The binder studied here, a nanobody, covers a mostly helical surface of an AMP-dependent synthetase/ligase domain-containing protein from Xanthomonas. Leucines and alanines make much of this surface nonpolar, with polar and charged side chains around them. The structures are models, and every effect on binding comes from calculation rather than experiment.

The target sequence, possibly a single domain of the protein: MSARFGQLLAEPHGHALRVLSATGNLHAQTLADAVARLAACLQTAGLTRVASRLDNGAGWLILDLALRLIDAVHVPLPTFFSDRQVLHALTSSGAQCVVTDAAAAAPPGTSGPLPALQQDALRCWRVAAIVE

The starting nanobody: QVQLQESGGGLVQAGGSLRLSCAASGTTSNIIAMGWYRQAPGKEREFVAAIISGYNTLYADSVKGRFTISRDNAKNTVYLQMNSLKPEDTAVYYCAVRRLDVGEARIEPYWGQGTQVTVSS

The predicted pose of the binder on its target:
């Protein structure tokens, strides 16, 4: 039995990781490696407050676990937020970057991608300096 | 459950060296980070060094260049070589291990009992 990594992590009706039992150790090791790689990148970049604009799925889970691994704050943004709501949330939270799917447009209030964090179809966008 | 056995602490003069060890046993699958924190009297526990997944290392700025973290994967053991020790390095050093619980989709933290490091001037 073989299943694509992304489909297992994105299973819509349960914990994505429950499906790993048939291929268990391989998929668990792949998730652990993805979490470790992202955590190392975040920590090396000095990121401690990271927002996400992601649907629930593998990318969101990997990011959440990576942030927990390094004791960083996760600021999840609902994908239905307007640009105004996003800007307010970024300002009030002090988020340093916003993580999106790689195909997503740059979120409002960001100045460009952080190349060191691009992996596994995710992109991180530096929050522009919020100068008052 | 993960059990941690620390060793290597003690008293040393400034400029000296110590090597800390921490061996993990029990449920050691999916240990994705091993490292060290320290706590001086009256202060919060602070990060010292970590190895993530056995290939990335990170150090607190205060110890870069003086401390080296390494891991023996076969023994599930992490080491902290501490050189050029200063009185401000005096603290209880805690081994920290973080395991990914795949079934619960969460990070499980495990802590050692702590080992005292005292650096006299």
């Amino acid at each position: 039995m073989s299943a694509r990594f992304g489909q297992l992590l994105a299973e819509p009706h349960g914990h994505a990781l429950r499906v790993l039992s048939a291929t268990g150790n391989l998929h668990a090791q792949t998730l652990a490696d993805a979490v470790a790689r992202l955590a190392a990148c975040l920590q090396t970049a000095g990121l401690t407050r990271v927002a996400s604009r992601l649907d629930n799925g593998a990318g969101w889970l990997i990011l959440d676990l990576a942030l927990r691994l390094i004791d960083a704050v996760h600021v999840p943004l609902p994908t239905f937020f307007s640009d105004r709501q996003v800007l307010h949330a970024l300002t009030s939270s002090g988020a340093q970057c916003v993580v999106t799917d790689a195909a997503a447009a740059a979120p409002p209030g960001t100045s460009g991608p952080l190349p060191a964090l691009q992996q596994d179809a995710l992109r991180c966008w530096r929050v522009a300096a919020i100068v008052e | 459950q993960v059990q941690l056995q620390e060793s290597g602490g003690g008293l040393v003069q400034a400029g000296g060296s110590l090597r800390l060890s921490c061996a993990a046993s029990g449920t050691t699958s999916n240990i994705i980070a091993m490292g060290w924190y320290r706590q001086a009297p009256g202060k919060e526990r602070e990060f010292v060094a970590a190895i993530i997944s056995g290939y990335n290392t990170l150090y607190a700025d205060s110890v870069k260049g003086r401390f080296t973290i390494s891991r023996d994967n076969a023994k599930n053991t992490v080491y902290l070589q501490m050189n050029s020790l200063k009185p401000e390095d005096t603290a209880v050093y805690y081994c920290a291990v973080r395991r990914l619980d795949v079934g619960e989709a969460r990070i499980e933290p495990y802590w050692g009992q702590g080992t005292q490091v005292t650096v006299s001037s």

Residues are numbered sequentially along each chain, without an antibody numbering scheme. Each step makes substitutions in the working design, the best so far, and is compared with it.

What happens with L to Y at position 100, in CDR3?

Prediction: The substitution is expected to weaken binding. The binder's L100 rests against target L31, A32 and L65, whereas the tyrosine variant has no reliable pose. A larger, polar-tipped ring may fit this nonpolar patch poorly. Leucine stays.

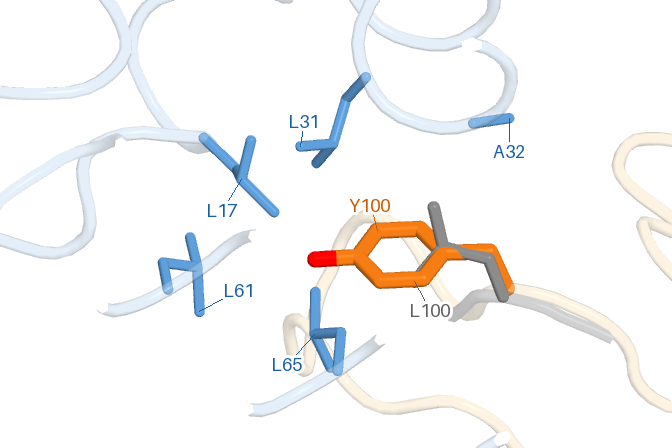
L to Y at position 100 near target L31, A32 and L65, with the old side chain gray, the new one orange and the target's residues blue. Only one of the repeated predictions is pictured each time, with dashes for its possible hydrogen bonds; the description keeps to bonds found in a majority of the models.

How does S to G at position 53, in CDR2, fare?

Prediction: It is tolerated, with binding about unchanged. Serine and glycine both only graze target A36, suggesting that the hydroxyl contributes little. The binder's A33 also loses contact with target L69, at no evident cost. The working design keeps serine.

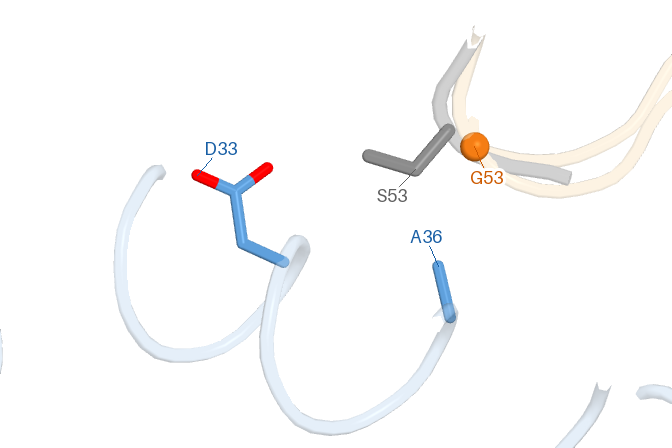
S to G at position 53, beside target D33 and A36.

What about S to R at position 53 together with L to N at position 100?

Prediction: The pair is damaging, and the model cannot place this variant with confidence. Arginine puts a long, charged chain where serine skims target A36, while asparagine offers a polar amide to target L31, A32 and L65. Either could be responsible, and neither is kept.

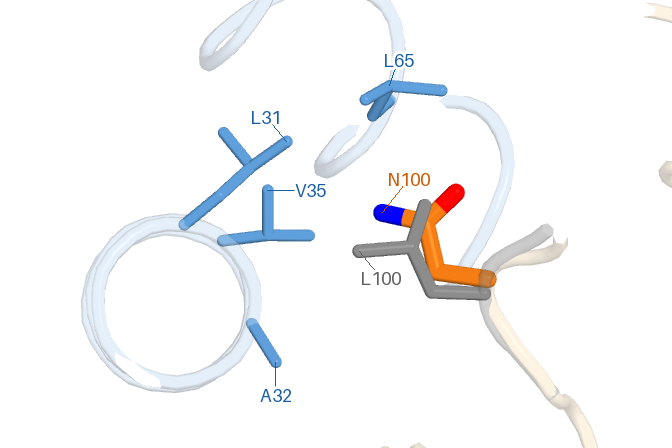
L to N at position 100, with target L31, A32, V35 and L65.

What follows from N to R at position 56, in CDR2?

Prediction: Modelled binding weakens. Asparagine lies against target A40, but with arginine the pose becomes uncertain. The longer, charged side chain may be hard to accommodate so close to the helix, and asparagine remains.

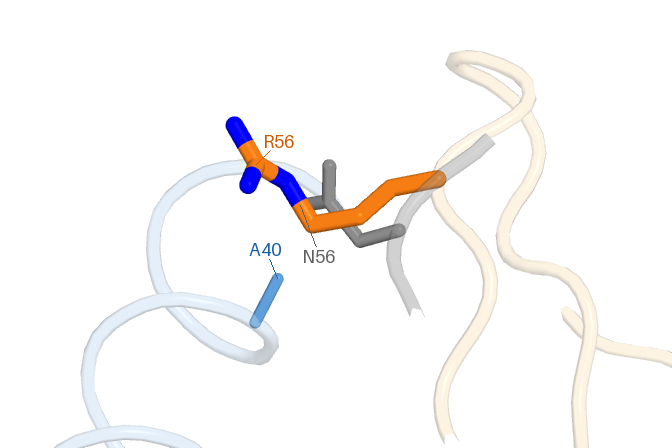
N to R at position 56, next to target A40.

And L to N at position 58, in the framework-facing end of CDR2?

Prediction: This substitution is expected to strengthen binding, and it enters the working design. Both residues lean on target Q43, so the contacts alone do not explain the gain, though an amide may suit a polar glutamine better than leucine does. In the new model, the binder's N56 also hydrogen-bonds to target T44.

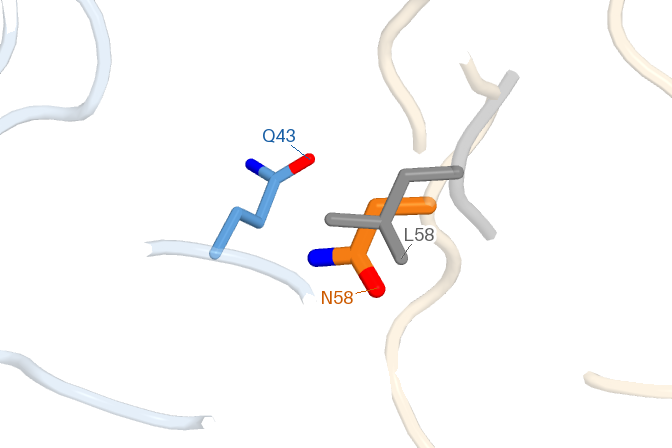
L to N at position 58, beside target Q43.

What comes of N to G at position 56 with G to S at position 103, in CDR3?

Prediction: Together they are severely damaging, and no dependable pose emerges. Glycine removes the side chain that meets target A40 and hydrogen-bonds to T44. The binder's G103 only brushes target L17, but serine could restrict the loop's shape. This step cannot separate the two effects, and both substitutions are dropped.

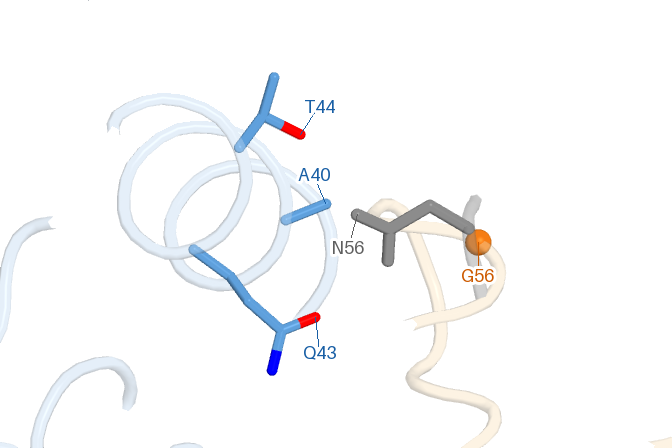
N to G at position 56, with target A40, Q43 and T44.

How does the design respond to L to Y at position 100 plus I to F at position 107, both in CDR3?

Prediction: Computed binding weakens sharply, and the placement is uncertain. The binder's L100 and I107 share target L65, with I107 also reaching target R68 and L69. Two rings may crowd this area. Tyrosine is already unfavorable alone, so the share due to phenylalanine is unclear. The working design stands.

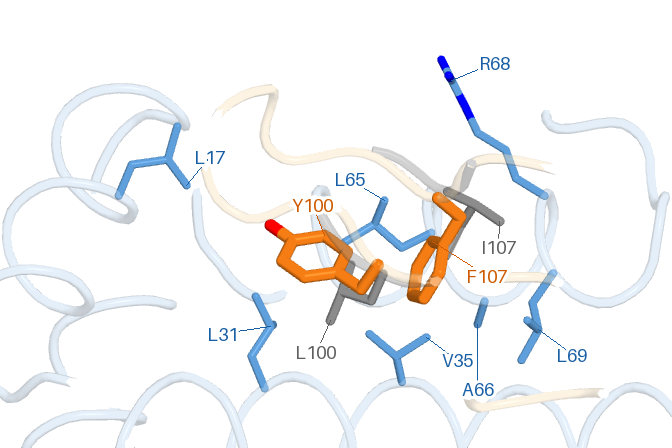
L to Y at position 100 and I to F at position 107, near target L31, L65, R68 and L69.

What of I to F at position 32, in CDR1, with Y to Q at position 55, in CDR2?

Prediction: The combination is damaging and yields no trustworthy pose. The binder's I32 sits against target V35 and L69, while its Y55 spreads over target D33, A36, R37 and A40 and hydrogen-bonds to D33. Added bulk at the first site or the lost ring at the second could explain the result. Neither is retained.

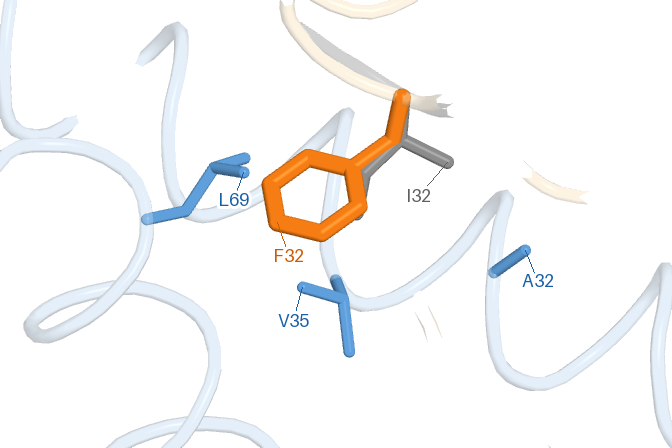
I to F at position 32, with target A32, V35 and L69.

Where does A to V at position 105, in CDR3, lead?

Prediction: Binding stays about the same. Alanine only just reaches target L61 and L65, whereas valine settles against L61. The firmer nonpolar contact brings no clear gain, so alanine stays.

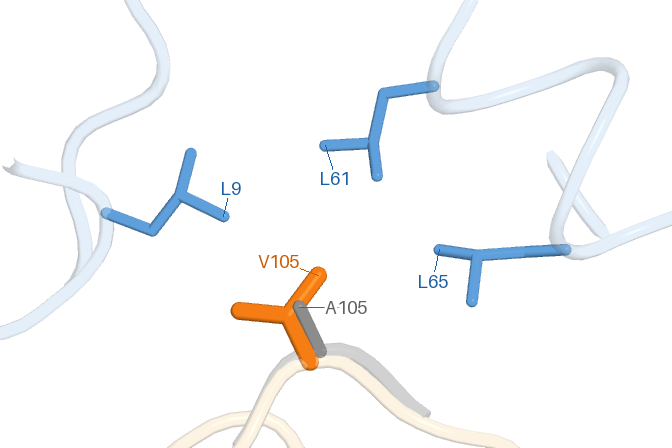
A to V at position 105, near target L9, L61 and L65.

What does Y to F at position 55 do?

Prediction: It is expected to weaken binding. Phenylalanine lacks the hydroxyl that bonds to target D33, and it holds no consistent contact with the target. The binder's I52 also loses its contact with target A40. The hydroxyl may therefore help seat this part of CDR2, and tyrosine is kept.

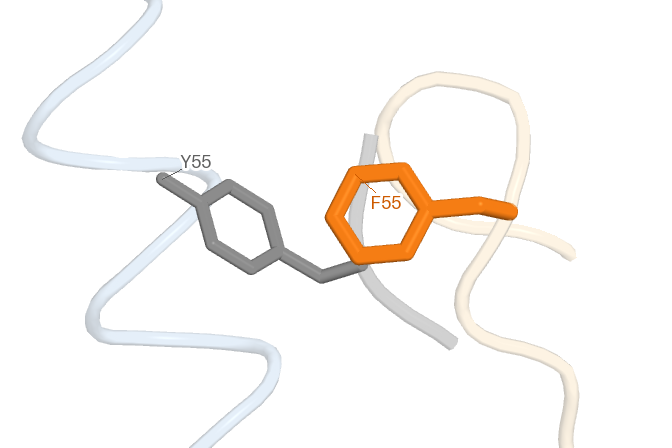
Y to F at position 55, with no target residue near enough to be drawn.

How about A to F at position 33, in CDR1?

Prediction: The substitution is strongly advantageous and joins the working design. Both side chains meet target L69, so no new partner accounts for the gain. The ring plausibly covers more of that leucine and fills space that a methyl group leaves empty.

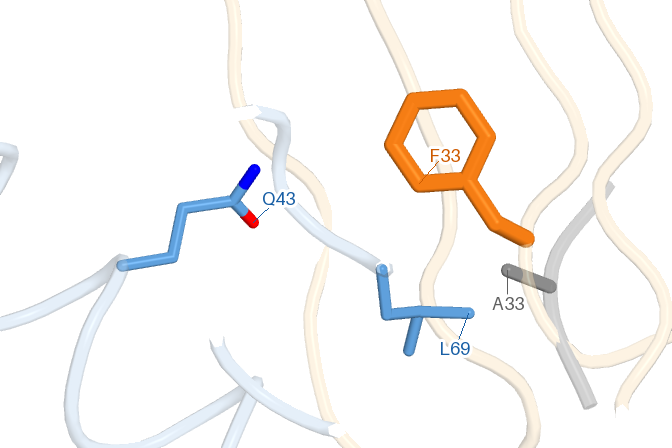
A to F at position 33, with target Q43 and L69.

What is the effect of N to G at position 56 by itself?

Prediction: Modelled binding becomes much weaker, with no reliable pose. In the working design, this asparagine rests on target A40 and hydrogen-bonds to Q43 and T44, side-chain interactions that glycine cannot supply. With arginine also unfavorable, a compact polar residue seems to fit best. Asparagine is retained.

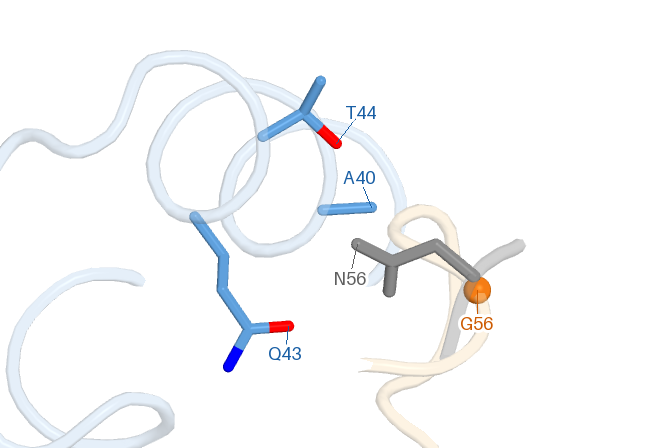
N to G at position 56, facing target A40, Q43 and T44.

What results from I to L at position 32 alongside A to I at position 105?

Prediction: The pair is expected to strengthen binding, and both are carried forward. The binder's L32 keeps the contacts with target V35 and L69 and adds target A32. At position 105, isoleucine lies against target L61, as alanine does by this stage. Closer nonpolar packing at either site could help, so neither can claim the gain alone.

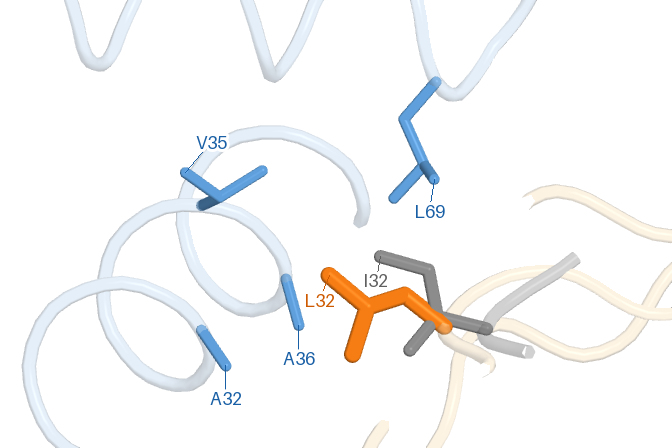
I to L at position 32, among target A32, V35, A36 and L69.

How does I to L at position 105 compare?

Prediction: The exchange is tolerated, with no real difference in binding. Both isomers contact target L61, suggesting that the exact branching matters little here. The working design keeps isoleucine.

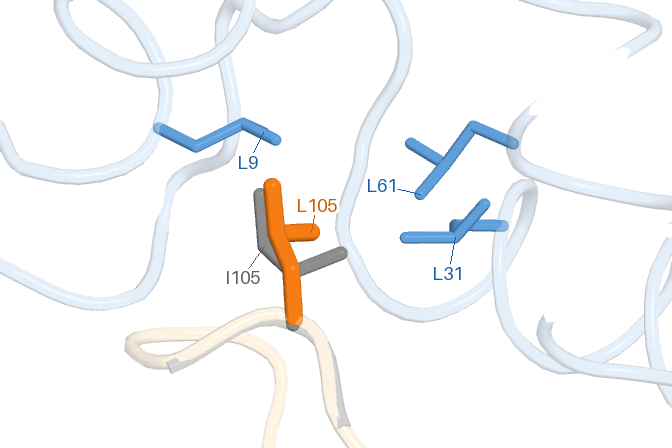
I to L at position 105, near target L9, L31 and L61.

What happens when L to N at position 100 accompanies I to T at position 105?

Prediction: A large loss of binding is computed, and the pose is uncertain. Both substitutions bring polar groups to nonpolar partners: target L31, A32 and L65 for the first, and L61 for the second. Burying such groups is probably costly, though their separate effects are unknown. Neither is adopted.

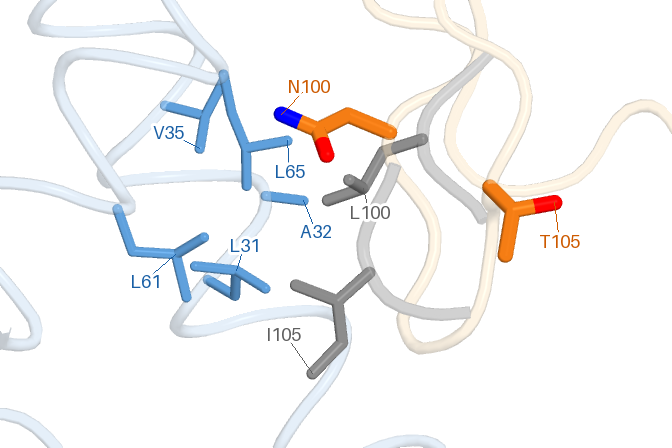
L to N at position 100 and I to T at position 105, with target L31, A32, L61 and L65.

The best design overall carries L to N at position 58, A to F at position 33, I to L at position 32 and A to I at position 105. It has a confidently modelled interface and is predicted to bind far more strongly than the starting nanobody.

Its sequence: QVQLQESGGGLVQAGGSLRLSCAASGTTSNILFMGWYRQAPGKEREFVAAIISGYNTNYADSVKGRFTISRDNAKNTVYLQMNSLKPEDTAVYYCAVRRLDVGEIRIEPYWGQGTQVTVSS

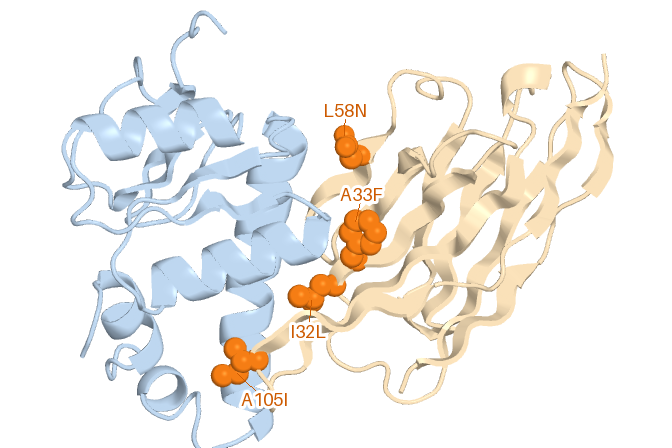
The whole final complex, with the target pale blue, the binder pale orange and the side chains that differ from the start shown as orange spheres.

For this target, the predictions favor nonpolar side chains over its leucine-rich patch. The binder's L32 and F33 cover target L69, and its L100, I105 and I107 cover target L31, L61, L65 and L69 between them. The ring at position 33 gives the largest gain from one substitution, while position 105 accepts several aliphatic residues. The binder's V102 meets target A28, and its R98 hydrogen-bonds to the backbone of target L69, though neither is varied here.

Along the helix from target A36 to T44, the predictions favor the binder's I52, also unvaried, flanked by residues with polar groups: tyrosine at position 55 and asparagines at positions 56 and 58, near target T44 and Q43. They argue against phenylalanine at binder position 55, glycine or arginine at 56, and tyrosine at 100. Asparagine at 100 also looks unfavorable, although it appears only in combinations.